The target is a twin-arginine translocation signal domain-containing protein from Halolamina.

Target sequence: MDDRTITRRDALRIGGAAAVAGVAGCSGGIAGSANATVYGQWTPEREGSGADQGGESMRAMQPADLDENRHTLGDRYDLMAAFLEPPVPTMAFGELDSVYYNGSWTSSLYGVEAEFDQSAMVAAYQDELDAETVNSTYSGYELYRVDATLSSYLVGVADGRIAIAAAGDQDRAAMESLIDAREDGDRRVGSDGPLASIQSAVGQESYTQVSIGDDVGIEVGETAPTAVATGFSVADSEEDLLSITSGFVLPETVTDPEAAVEARVEADASVGVLDYGDADVSTESGVVVATQERHVDDALAF

Starting minibinder sequence: MKKFEDEEDVREFLYEASKMMKRMLKKYSNGEISDEKIRRILKLFYQVLRRELKKQGIDVSDEFMDDIIDEVMSD

Backbone model:
């Protein structure tokens, strides 16, 4: 039993002035925008994933909100926590306000927002994970290297924010791009493009996954969408229902995008988890949106 | 996702990913998680992995994945 870990978690759960200061400090900032999304705030303007494979996938979630509905989500919550939990000492997955994850076999990037004291979190990284300072600060983030048994990564700690980059020789460049997106607005959604369209049409769910370019992996009719998003929130905890929202950005060559998605929906009606069958289809800001309500046992909303 | 050369390469990937997930589930639960719950969660995890494999044109059956789960749980 790790008494030190339990004690620190209890102290952090009491809440902190940092969270209040963060809210108070958001006037005119991006965090204060009513339409801001986790993936919109953290996805860098243009960086390495396009250079490697022509595609990109990301996941964005609000773990504290997911944890409030833990009983409804059941095994899916435990899977999400086990699979997507960032290495943040002293805080459980469900204590985090937001988590951004962008990962491949060669890199893992996290952006985390949570209520914690910056100095205490730095000490926790040093004491529990043997983090070593790299004697550098970037945009208010104190930077450290963690050499775990099977991985090495940079972590940047600022007030209420943690950035994590494991990208081999590109660790520092990836870290700086992630921080620049969050702190300086150097974001993909600041330009016209499929992620900006997804943000406008789909918005923020408790969990959202976005795939762009070659990482989309599905076809609508005979066309691969430029981007696909799928997200969920708990719609009714007493009936164990999820609200599932998907967004499709189709190439300009598609003459009737809504009809193409409707045809896919009808074709998928009896296909397994993650299918779009029986969805209600509409168009929002040029994005075709498919919505469903499903029992948690009948959906892979993760 | 990793490029795969043949079925054994895919099987090894799924096996190692499942072992990692099992380890992570035990860490997350402080060892309090039952084997039955691990199996259920691995089945959910495989739906995610199946989607990623399909992006590479690789289709795996439920039986193939269940066999791998059985092997992981036997370790």

Nothing here was measured: all structures and outcomes are computed predictions.

The first variant is K2I+R51F. In the starting design, the initial parent, binder K2 sits in the N-terminal loop against target W105, and R51 in helix 2 rests on target L274. The variant ranks far worse and is dropped. It cannot be placed reliably on the target, so no contacts explain the loss, and neither edit can be singled out.

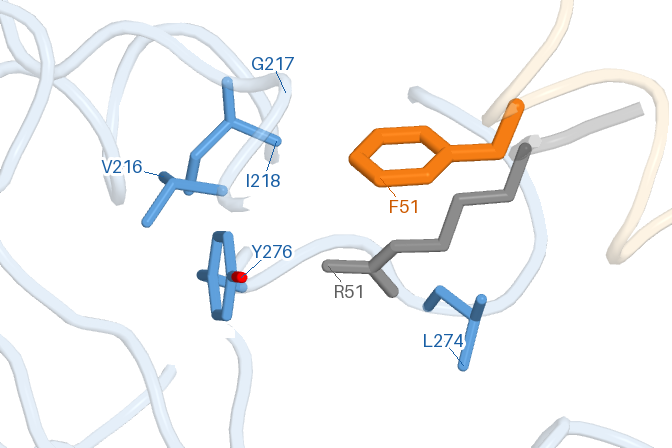
R51F laid onto the parent's pose near target V216, G217, I218, L274 and Y276, with the old side chain gray, the new one orange and target residues blue. Dashes in these pictures mark polar contacts in a single prediction; the discussion ignores those that don't recur across predictions.

K2F+R40F changes the same lysine beside target W105, along with R40 in helix 2, which lies against target D75 and forms a salt bridge with it. Predicted binding is much worse, and the parent stays. No dependable pose emerges. Replacing a charge partner of D75 with a nonpolar ring is a plausible cost, though K2F may contribute too.

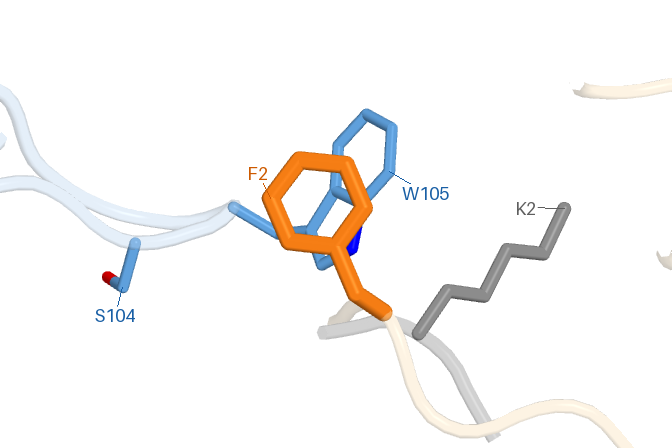
K2F laid onto the parent's pose, beside target S104 and W105.

M24R replaces a helix 1 methionine that rests against target A82 and F83. This variant is predicted to bind better and becomes the parent. R24 gives up F83 but stays against A82 and hydrogen bonds to its backbone, while binder M21 also gains contact with A82. Arginine probably suits this spot because its long stem preserves some packing while its tip can donate a hydrogen bond to a backbone carbonyl.

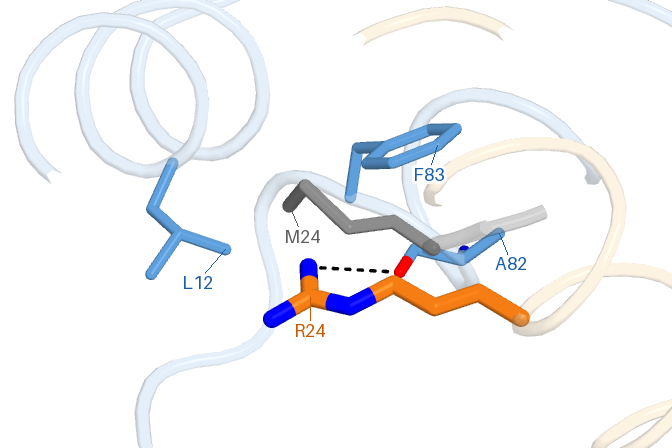
M24R with target L12, A82 and F83.

R51K alters a helix 2 arginine that, in the new parent, only grazes target A301. The modelled interaction gets weaker, so arginine is retained. K51 forms a salt bridge with target D275, and the binder shifts position. A new charge pair need not be a net gain: exposed salt bridges compete with water, and the shift may cost more elsewhere.

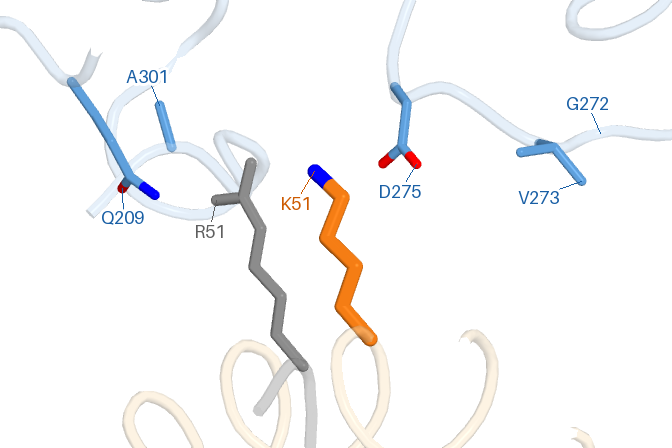
R51K with target Q209, D275 and A301.

E5L+F45N+R51Y+E52Y edits the loop and helix 2. Binder E5 has no lasting target contact, F45 leans on target L79, R51 brushes target A301, and E52 forms a salt bridge with target R59. The variant ranks far worse and is set aside, with no trustworthy pose to inspect. Losing a hydrophobic partner for L79 and a charge partner for R59 could both hurt, but their effects cannot be separated from the other edits.

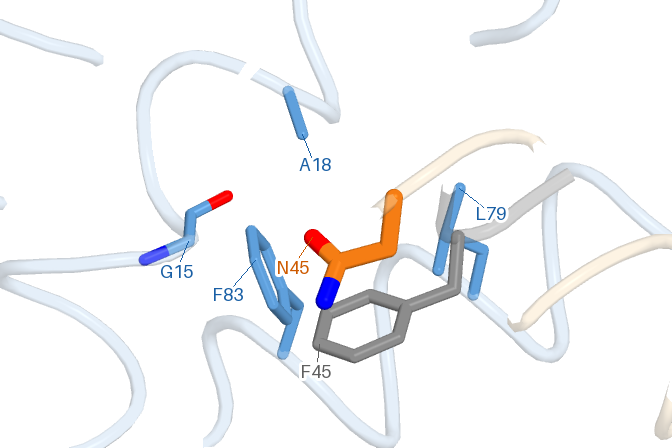
F45N with target G15, A18, L79 and F83.

Q47Y puts an aromatic ring in place of a helix 2 glutamine that lightly contacts target R76 and L300. The edit is predicted to weaken binding and is not kept. Y47 settles against L300, which looks favorable, so the contacts do not explain this result.

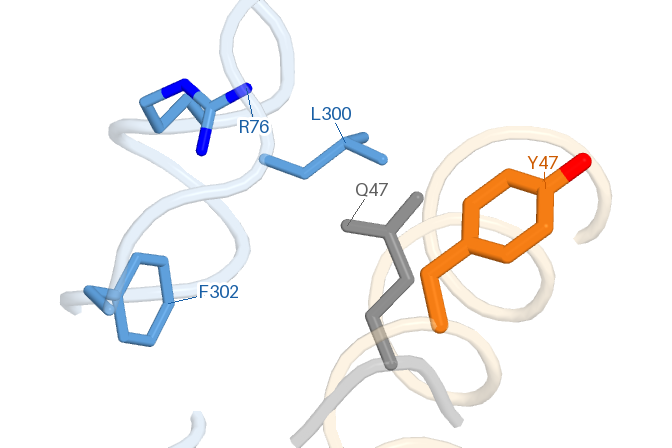
Q47Y with target R76, L300 and F302.

F13L+L25M+Q47R+K54A spans both helices. In the parent, F13 and K54 make no consistent target contact, L25 sits against target A82, and Q47 skims target R76 and L300. This combination is predicted to bind much more weakly and is discarded. In a shifted pose, L13 meets target I6 and I14, and binder I41 reaches target D78. However, M25 hardly reaches A82, R47 lies near the like-charged R76, and binder K37 loses its salt bridge to target D75. Repulsion and a looser hold on the target helix may outweigh the added packing.

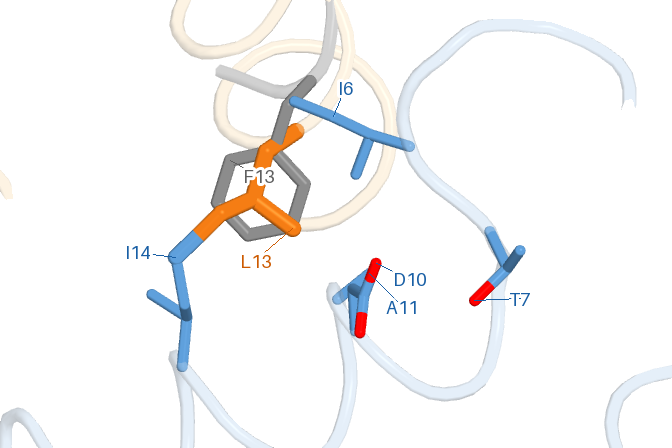
F13L with target I6, T7, D10, A11 and I14.

In K2I+M20I+Y28R+Q47E, the firmest old contact is that of helix 1 residue Y28 with target A81. Binder K2 grazes target W105, Q47 grazes target R76 and L300, and M20 has no stable partner. The variant ranks worse, leaving the parent in place. The binder moves, bringing its I2 and D9 to target R8, its F13 to target L12 and its I41 to target D78. R28 still meets A81 but sits near the positive target R70, while E47 loses touch with the target. Either might contribute to the decline.

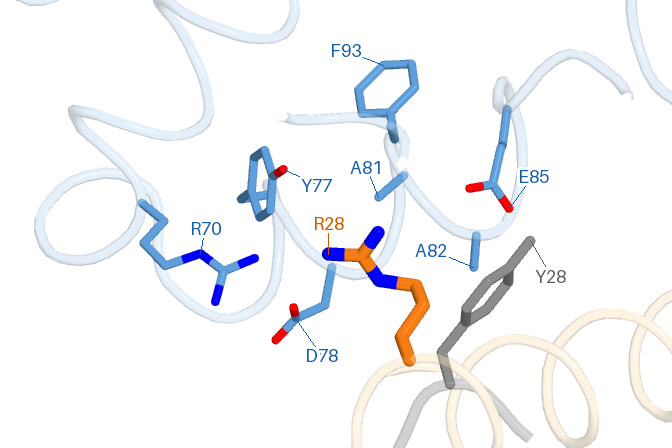
Y28R with target R70, D78, A81 and E85.

E5D+A17I changes a loop residue and a helix 1 residue, neither in regular contact with the target. It is predicted to bind worse and is dropped. The new side chains also find no steady partner, but target L79 loses binder M21 and gains binder L44. The effect may therefore be indirect, through altered packing around L79.

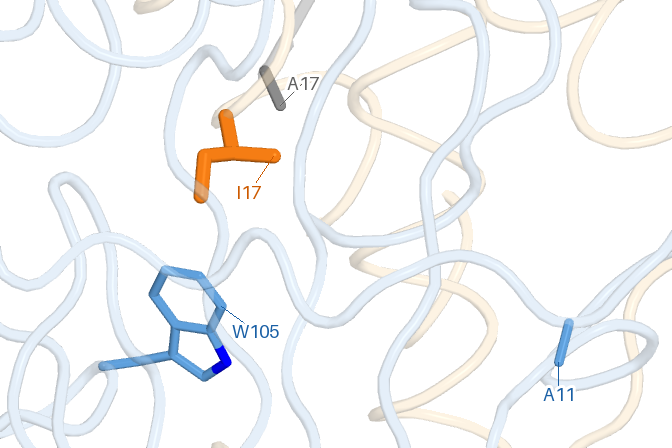
A17I with target A11 and W105.

K55R swaps a helix 2 lysine that lies against target D215 and hydrogen bonds to its backbone. The modelled interaction weakens, and lysine stays. With the pose displaced, R55 bonds instead to the backbone of target G55 and touches target V216. The charge is unchanged, so the bulkier tip of arginine may fit the original site less well.

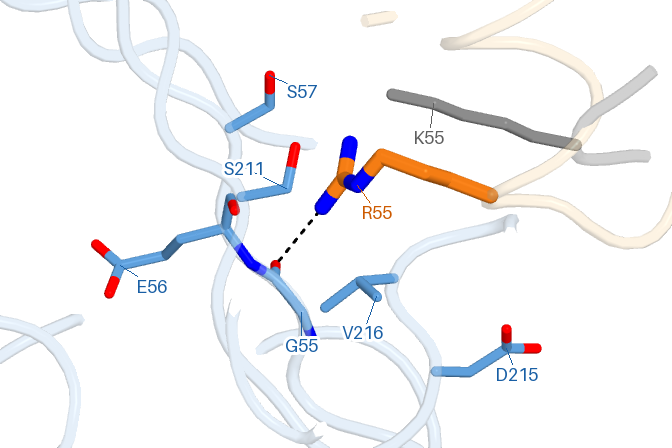
K55R with target G55, S57, D215 and V216.

M21L edits a helix 1 methionine nestled among target L79, A82 and F83. Predicted binding is far weaker, so M21 is kept. L21 holds A82 and F83 but misses L79, and the pose changes, with binder R24 gaining a salt bridge to target E85. Both side chains are hydrophobic, which suggests that shape matters: shorter, branched leucine seems unable to span the patch as flexible methionine does.

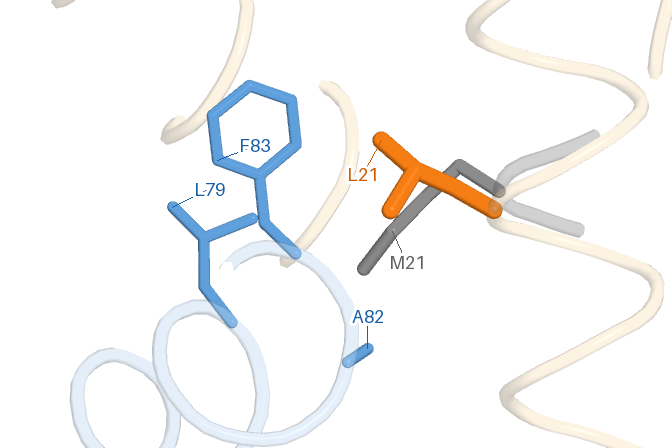
M21L with target L79, A82 and F83.

M1K+S18N replaces the binder's first residue, which rests on target W105, and a helix 1 serine with no persistent target contact. The variant ranks better and becomes the parent. K1 only brushes W105, and N18 has no steady partner, but the binder repositions so that its V48 meets target F83. That extra hydrophobic contact may account for the gain, though neither edit can be credited alone.

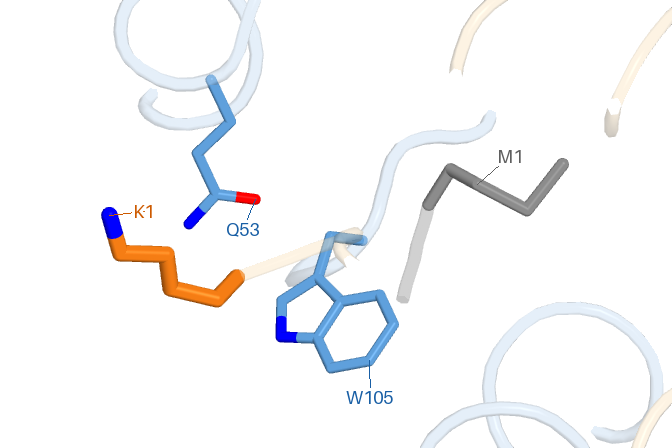
M1K near target Q53 and W105, with the old binder laid onto the new pose.

Next comes K2I+Y28R+S29F+Q56S. In this parent, K2 lies on target W105, while Y28 hydrogen bonds to target R70 and D78 and leans on D78 and A81. Binder S29 and Q56 have no regular partners. The variant is predicted to bind more tightly, and all its edits carry forward. In the adjusted pose, R28 lies along target A81 and A82 and forms a salt bridge with target E85, and F29 covers D78. I2 makes only light contacts, and S56 none that last. K2I and Y28R also appeared together in a variant that ranked worse, so context seems to matter: here R28 finds an opposite charge, and F29 may replace the packing that tyrosine supplied.

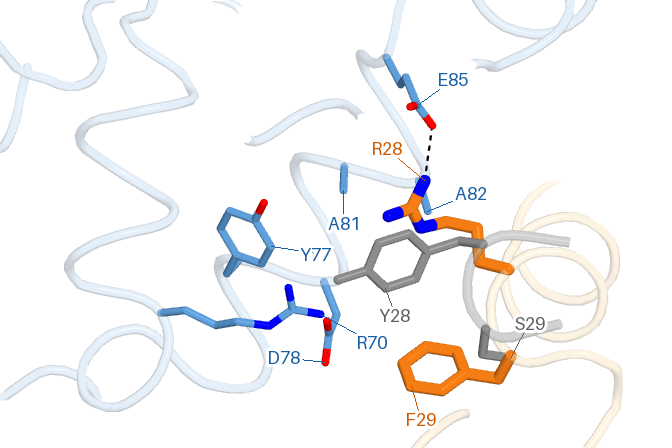
Y28R+S29F with target R70, D78, A81, A82 and E85.

E16R+M21L+I41N+F45Q touches both helices. Binder E16 has no stable target contact, M21 and F45 each press against target L79 and F83, and I41 meets target D75 and L79. The variant ranks far worse and is rejected. No reliable pose is found. Making I41 and F45 polar probably strips hydrophobic cover from L79 and F83, although M21L alone was already very costly in an earlier parent.

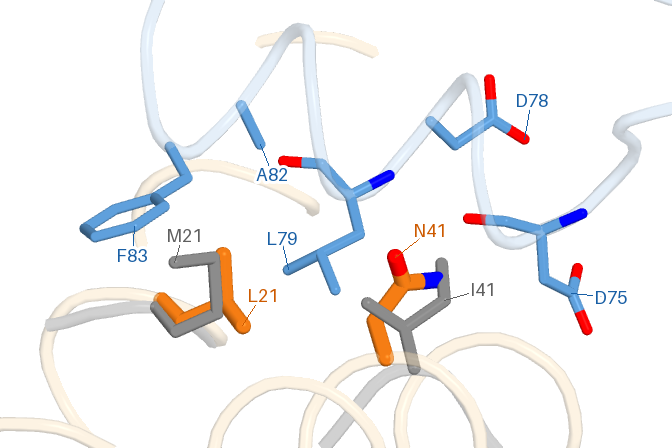
I41N+M21L laid onto the parent's pose, with target D75, D78, L79, A82 and F83.

The best design overall carries M1K+K2I+S18N+M24R+Y28R+S29F+Q56S. It ranks far better than the start, and its interface is predicted with confidence.

Final sequence: KIKFEDEEDVREFLYEANKMMKRRLKKRFNGEISDEKIRRILKLFYQVLRRELKKSGIDVSDEFMDDIIDEVMSD

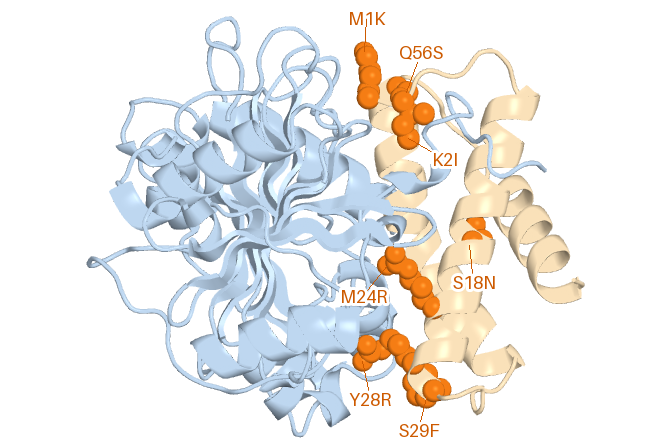
The whole final complex, with the target pale blue, the binder pale orange and side chains that differ from the start as orange spheres.

The predictions favor a binder that grips the target helix from D75 to F83 with a hydrophobic center. Binder M21, L25, I41, F45 and V48 together cover target L79, A82 and F83. The clearest evidence is at position 21, where methionine is strongly preferred to leucine. Around this center, the predictions favor long, positive side chains: binder K37 and R40 at target D75, with K37 also reaching D78, and binder R24 at the backbone of target A82. Binder R28 at target E85 and F29 at target D78 fit well too, though they are supported only as part of a group of edits.

Farther along helix 2, the binder's Q47, R51 and K55 each outrank the single replacement tried. In the final model, Q47 meets target L300 and A301, while R51 and K55 hydrogen bond to target S211 and S57, respectively. The predictions suggest avoiding polar residues in the hydrophobic center, positive charges close to target R70 or R76, and the assumption that lysine and arginine are interchangeable.